# Substitutions in a minibinder against a RelE/ParE family toxin

The target is a bacterial RelE/ParE family toxin from a type II toxin-antitoxin system.

Target sequence: MIKSFRDQETQKVFSRQRSRKLPPDIQQVAYRKLRMLSNAQTLADLRIPPANRLEKLAGDRAGQYSIRINDQWRICFEWHDGGAYKVEIVDYH

Starting binder sequence: SMEEIKKKLKEYGKLYKEIAKEKGQSFEQFADQVLSGADPETDEKEDKEALEILKLILKLLKKLKQ

Backbone model:
């Protein structure tokens, strides 16, 4: 279950509203990944499908995880108590 | 190659088995959930491959129960 979003653009995508700030070609995939995140009961659920590339982040994002949208974009989040917090679509050049 | 196919079968089978066990579900319950929630429009070859392996494993397990 998604408990909070870090920004308005990510919230718009999850609400099936078009973001004018995010590339249009990622928003449908991003929505599906956000649905997966919302439906996950445990962090392990997000290891499937494998292209999610579930990763525990380090450095400036220590304490966060990510799942992949494509080679350039990811969804970052904190995970505790069966919920995702501060969910954000991030450009990962 | 046959060796690559065997390796992927083991890899995905282990992954699915581990996750089902963590969730406290039977493999069949878990597999049915994954398949019902799968994205049929995915362009990710790895995800398609993993789903086909899951379908195969589930089919074989259901046959063994007959």
């Amino acid at each position: 279950m998604i408990k909070s979003f870090r920004d308005q653009e990510t919230q718009k995508v999850f609400s099936r509203q078009r973001s004018r700030k995010l590339p249009p070609d990622i928003q449908q995939v991003a929505y599906r990944k956000l649905r997966m995140l919302s439906n996950a009961q445990t962090l392990a659920d997000l290891r499937i499908p494998p292209a999610n590339r579930l990763e525990k982040l380090a450095g400036d994002r220590a304490g966060q995880y990510s799942i992949r949208i494509n080679d350039q974009w990811r969804i970052c989040f904190e995970w505790h108590d069966g919920g995702a917090y501060k969910v954000e679509i991030v450009d990962y050049h | 190659s046959m060796e690559e196919i065997k390796k992927k079968l083991k890899e995905y089978g282990k992954l699915y088995k581990e996750i089902a066990k963590e969730k406290g579900q039977s493999f069949e319950q878990f597999a049915d959930q994954v398949l019902s929630g799968a994205d049929p429009e995915t362009d990710e070859k790895e995800d398609k491959e993993a789903l086909e392996i899951l379908k195969l494993i589930l089919k074989l397990l259901k046959k063994l129960k007959q």

All structures and binding effects described here come from computation, not from measurement.

## Phe30→Trp

Phe30, in the binder's second helix, rests against Ile48 in a loop of the target. Replacing it with tryptophan is predicted to destabilize the complex severely. The mutant cannot be placed on the target with confidence, so its contacts are unknown. The larger indole ring may not fit the space that a phenyl ring occupies.

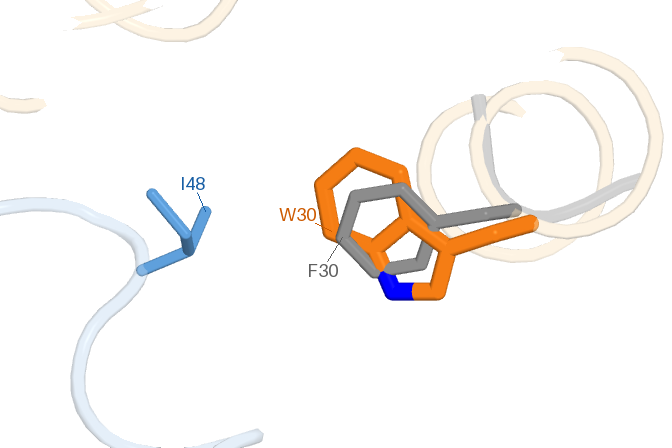
Phe30→Trp beside target Ile48, with the old side chain in gray, the new one in orange and target residues in blue. Only one of the repeated predictions is pictured each time, with dashes for its possible hydrogen bonds; some don't hold up in repeat predictions, and the text doesn't count them.

## Val34→Ser

One turn along the same helix, binder Val34 also touches target Ile48. With serine here, predicted binding is greatly reduced, and no reliable arrangement of the complex emerges. A small hydroxyl-bearing side chain is probably a poor substitute for valine against a hydrocarbon surface that offers it no hydrogen bond.

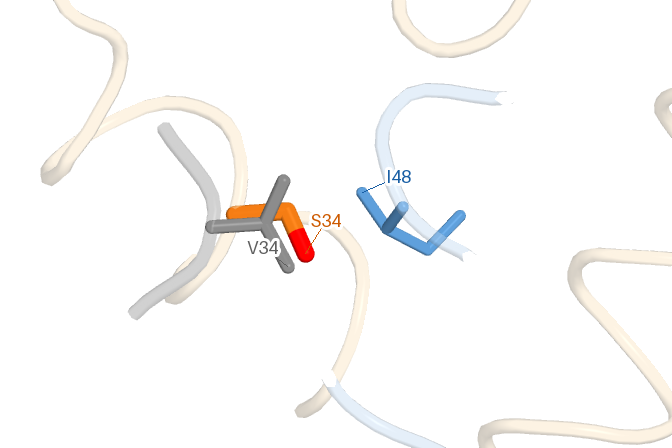
Val34→Ser with target Ile48.

## Ile19→Val

Ile19 reaches target Ile48 from the binder's first helix. The valine mutant is superior by the score and becomes the parent. Val19 keeps the contact with Ile48 and adds target Ala44 and Arg47, while binder Leu15 now meets Ile48 too. Removing one carbon while keeping a branched, nonpolar side chain seems to let the helix settle more closely against the target.

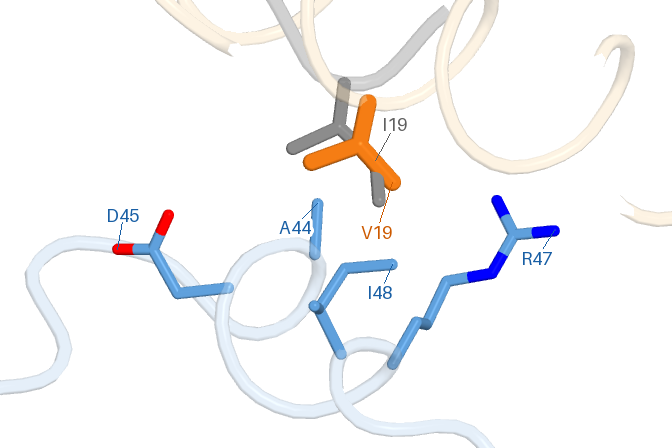
Ile19→Val among target Ala44, Asp45, Arg47 and Ile48.

## Asp47→Val

Asp47, in the binder's third helix, lies against target Pro49 and Ala51 and forms a hydrogen bond to the Ala51 backbone. Valine at this position is predicted to destabilize the complex.

Val47 retains only Pro49, and the binder shifts. Binder Val34 leaves target Ile48, and binder Glu44 loses target Ala51 and Arg68. New contacts, from binder Leu15 to target Pro50 and from binder Asp39 to target Arg35 and Asn39, do not compensate. The backbone hydrogen bond, which a valine side chain cannot make, probably helps hold the binder in register.

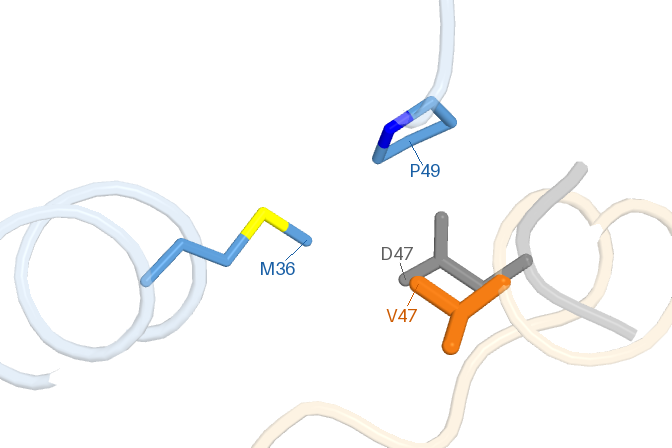
Asp47→Val near target Met36 and Pro49, with the old binder superimposed on the new pose.

## Ala50→Ser

Binder Ala50, also in the third helix, sets its methyl group against target Pro50. The serine mutant is far inferior by the score.

Ser50 still touches the proline, but the binder moves. Its Leu15 and Tyr16 reach target Pro50 and its Glu46 pairs with target Arg68, while its Val19, Lys23 and Glu44 lose close contact with target Ala44, Asp45 and Ala51, respectively. A hydroxyl may be costly to bury against the nonpolar proline ring.

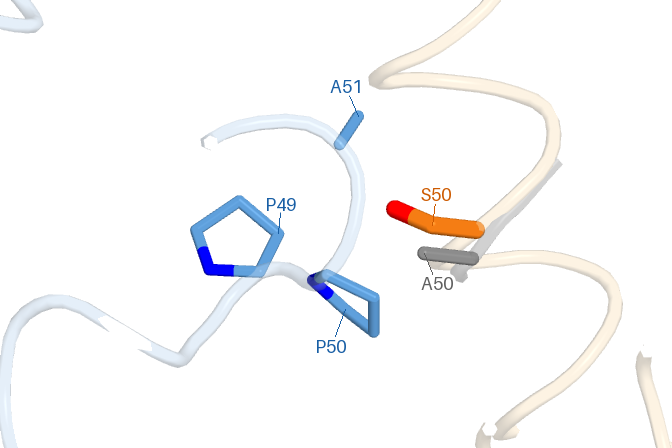
Ala50→Ser near target Pro49, Pro50 and Ala51, with the old binder superimposed on the new pose.

## Glu46→Phe

In the binder's third helix, Glu46 leans on target Pro50 and forms a salt bridge with target Arg53. Phenylalanine leaves predicted binding sharply reduced, with no dependable model of the complex. Aromatic rings often sit well against proline, but this one probably cannot replace a flexible side chain that also pairs with arginine.

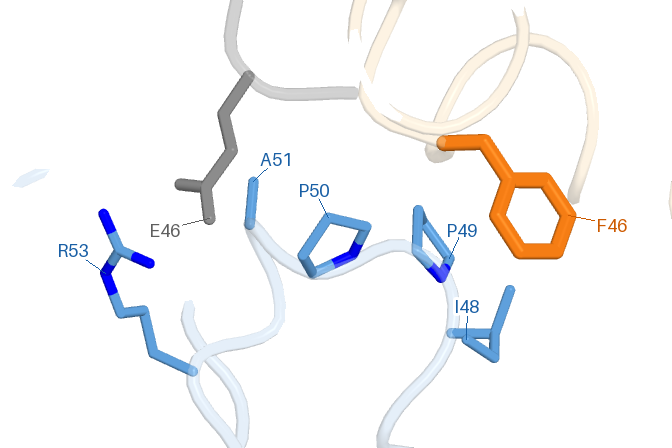
Glu46→Phe near target Ile48, Pro49, Pro50, Ala51 and Arg53, with the mutant superimposed on the parent's pose.

## Glu46→Trp

Tryptophan next replaces the same glutamate, the binder's link to target Pro50 and Arg53. This substitution is predicted to destabilize the complex strongly. Trp46 touches target Ala51 in place of both former partners, and binder Lys23 loses its close packing with target Asp45. The bulky ring apparently gains too little to repay the lost salt bridge and proline contact.

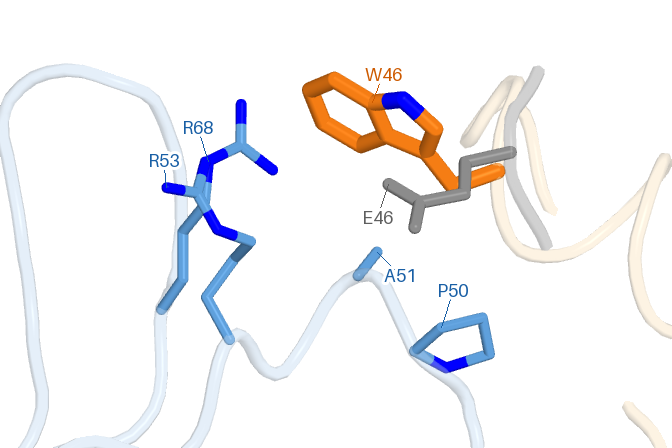
Glu46→Trp among target Pro50, Ala51, Arg53 and Arg68.

## Glu22→Leu

Glu22, in the binder's first helix, contacts target Ala44. With leucine in its place, predicted binding is essentially unchanged, and the parent is retained. Leu22 touches the same alanine. Either side chain can offer carbon atoms to this small methyl group, so the charge seems to matter little.

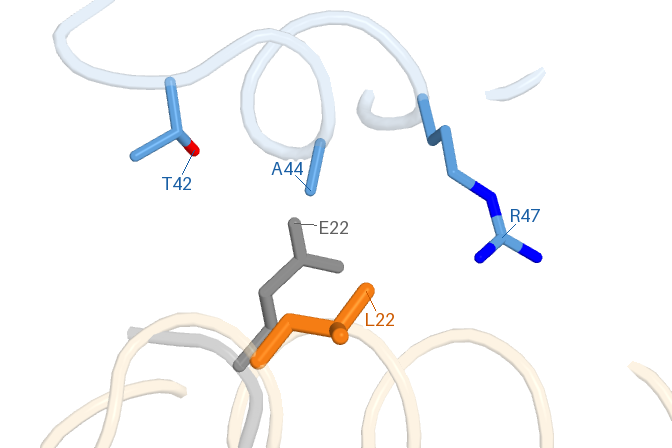
Glu22→Leu near target Thr42, Ala44 and Arg47.

## Val19→Trp

The parent's Val19 nestles against target Ala44, Arg47 and Ile48. By the score, the tryptophan mutant is greatly inferior, and its placement on the target is uncertain. The ranking of valine over isoleucine, with tryptophan far behind valine, suggests a confined site where extra volume holds the partners apart.

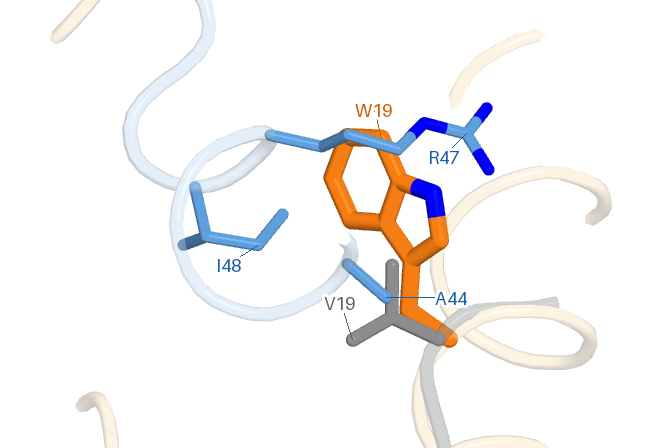
Val19→Trp near target Ala44, Arg47 and Ile48, with the mutant superimposed on the parent's pose.

## Leu15→Lys

A turn earlier in the first helix, binder Leu15 covers target Arg47 and Ile48. Lysine here is predicted to destabilize the complex markedly, and the modelling yields no trustworthy binding mode. The likely difficulty is twofold: a branched hydrophobic contact is removed, and a positive charge arrives beside the target's arginine.

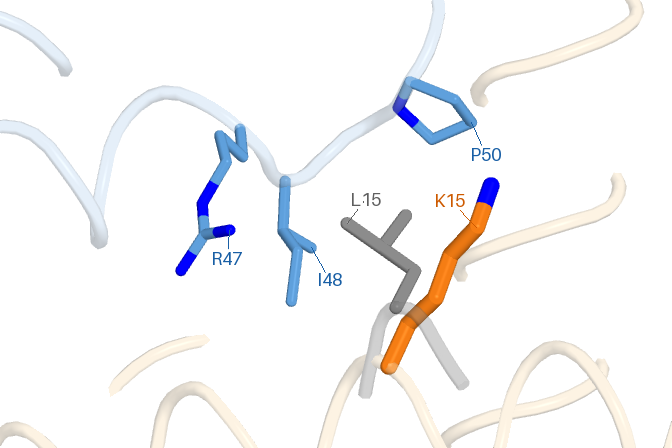
Leu15→Lys near target Arg47, Ile48 and Pro50.

## Lys23→Ala

Lys23, in the binder's first helix, lies along target Asp45 and forms a salt bridge with it. Predicted binding is much reduced when it is shortened to alanine, and the binder no longer takes a well-defined position. A methyl group has neither the reach nor the charge to engage the aspartate, and either loss could contribute.

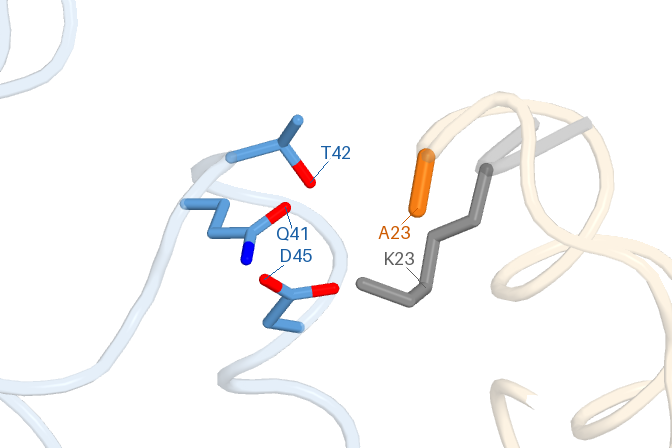
Lys23→Ala near target Gln41, Thr42 and Asp45.

## Glu44→Asp

From the loop before the binder's third helix, Glu44 touches target Ala51 and forms a salt bridge with Arg68 on a target strand. The aspartate mutant proves far inferior by the score. Asp44 preserves the salt bridge but no longer reaches Ala51. Charge alone is evidently insufficient, and glutamate's extra methylene may be what lets it serve both partners.

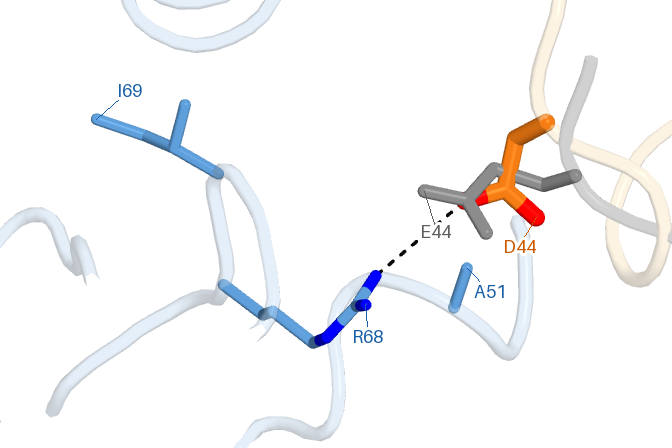
Glu44→Asp near target Ala51, Arg68 and Ile69.

## Glu46→Lys

This substitution reverses the charge of binder Glu46, which adjoins target Pro50 and pairs with target Arg53. Predicted binding is reduced. Lys46 loses the proline contact and brings its positive charge close to Arg53, presumably exchanging attraction for repulsion. The penalty is smaller than for phenylalanine or tryptophan, perhaps because a flexible chain is easier to accommodate than a ring.

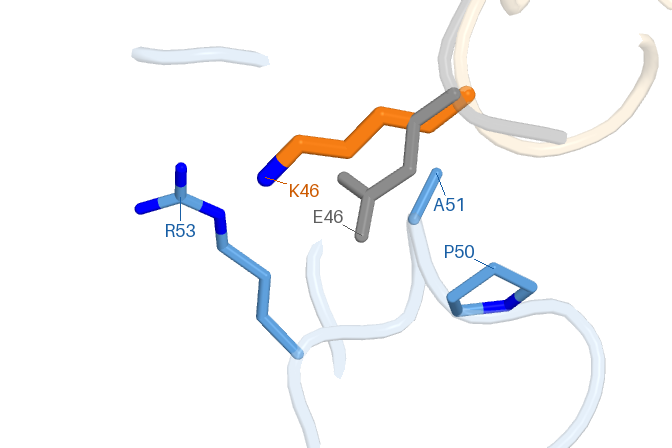
Glu46→Lys near target Pro50, Ala51 and Arg53.

## Glu46→Tyr

Tyrosine puts a ring with a hydroxyl group where binder Glu46 meets target Pro50 and Arg53. The substitution is predicted to destabilize the complex heavily, and no convincing docked structure results. A neutral hydroxyl appears unable to stand in for the carboxylate. All the replacements tried here remove the negative charge, and the aromatic ones, which also add rigid bulk, cost the most.

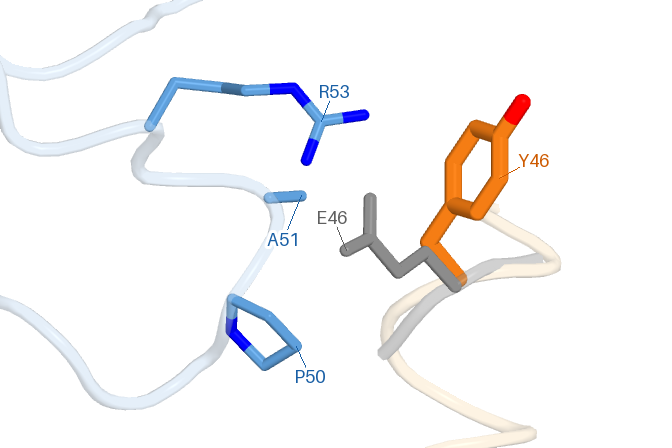
Glu46→Tyr near target Pro50, Ala51 and Arg53, with the mutant superimposed on the parent's pose.

## Glu44→Gln

Glutamine keeps the length of binder Glu44, the partner of target Ala51 and Arg68, while removing its charge. The mutant is inferior by the score.

Gln44 holds on to Ala51 and makes hydrogen bonds to target Lys33 and the backbone of target Ile69, and binder Asp43 gains a salt bridge with target Arg32. The bridge to Arg68, however, is gone. Since the shorter aspartate costs more than the neutral glutamine, both length and charge appear to count, with length perhaps the more important.

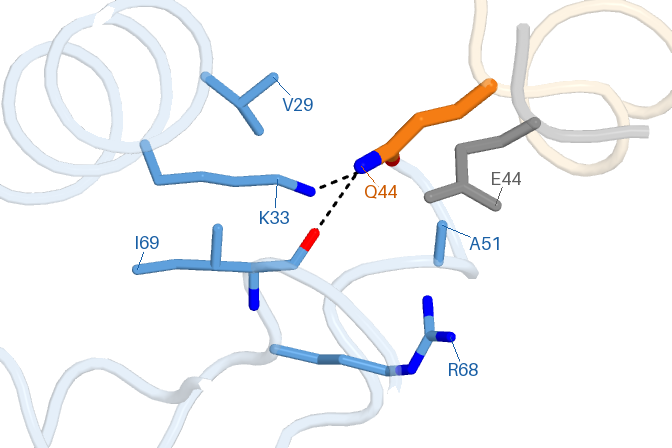
Glu44→Gln among target Val29, Lys33, Ala51, Arg68 and Ile69.

## Asp47→Asn

Binder Asp47, which contacts target Pro49 and Ala51 and bonds to the latter's backbone, is exchanged for its neutral amide. Asparagine is predicted to destabilize the complex.

Asn47 keeps all of these interactions. Elsewhere, binder Glu44 gains a salt bridge with target Lys33 and binder Glu46 touches target Ala51, while binder Lys23 loses its packing with target Asp45. The contacts do not clearly explain the result. Both valine and asparagine lack the negative charge, which may strengthen the hydrogen bond or suit the nearby basic residues of the target.

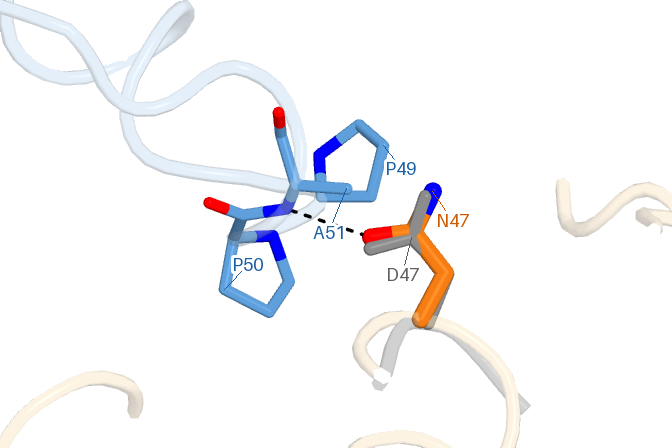
Asp47→Asn near target Pro49, Pro50 and Ala51.

## Thr42→Asp

Thr42, in the loop before the binder's third helix, has no persistent contact with the target. With aspartate, predicted binding is improved, and the substitution is kept. Asp42 only grazes target Arg32 and Pro49, so direct contacts explain little. A longer-range attraction to the arginine, or a more favorable loop conformation, could account for the gain.

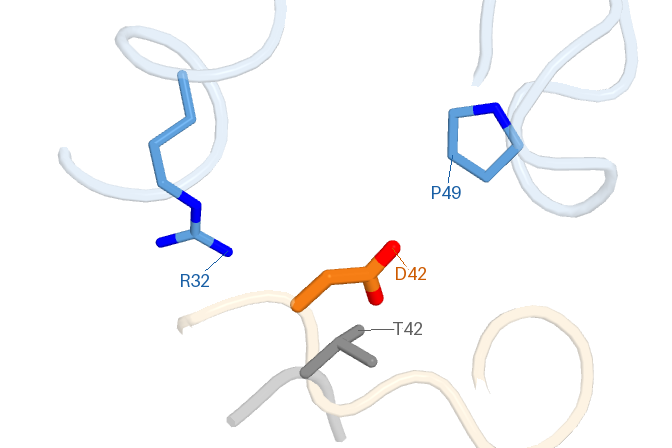
Thr42→Asp near target Arg32 and Pro49.

## The resulting design

The best design carries Ile19→Val and Thr42→Asp. It is far superior to the starting binder by the score, and its interface is predicted with confidence.

Final binder sequence: SMEEIKKKLKEYGKLYKEVAKEKGQSFEQFADQVLSGADPEDDEKEDKEALEILKLILKLLKKLKQ

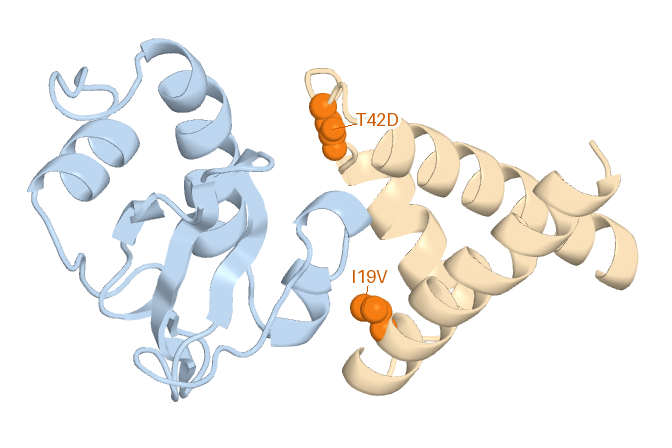
The final complex, with the target in pale blue, the binder in pale orange and the side chains that differ from the start as orange spheres.

## What the target asks of a binder

The predictions favor a closely fitted nonpolar center over target Ile48 and Pro50. Binder Leu15, Tyr16, Val19 and Val34 surround the isoleucine, while Ala50 and Tyr12 meet the proline. Position 19 does best with compact valine, and position 50 prefers alanine to serine. Position 30 prefers phenylalanine to tryptophan, although it is not among the final contacts.

Around this center, they favor complementary charges with the appropriate reach: binder Lys23 for target Asp45, Glu44 for target Arg68, and Glu46 for target Arg53. Binder Asp47 supplies the hydrogen bond to the target's Ala51 backbone, and aspartate is preferred to threonine at binder position 42. Binder Glu18 pairs with target Arg47, and binder Asp39 and Glu41 with target Arg32, though these positions remain untested. Binder position 22 accepts glutamate or leucine.

The binder changes to avoid, according to the predictions, are tryptophan at 19 or 30, aromatic rings at 46, serine at 34 or 50, lysine at 15 or 46, and truncation of Lys23. Even conservative changes that shorten Glu44, or neutralize Glu44 or Asp47, are expected to weaken binding.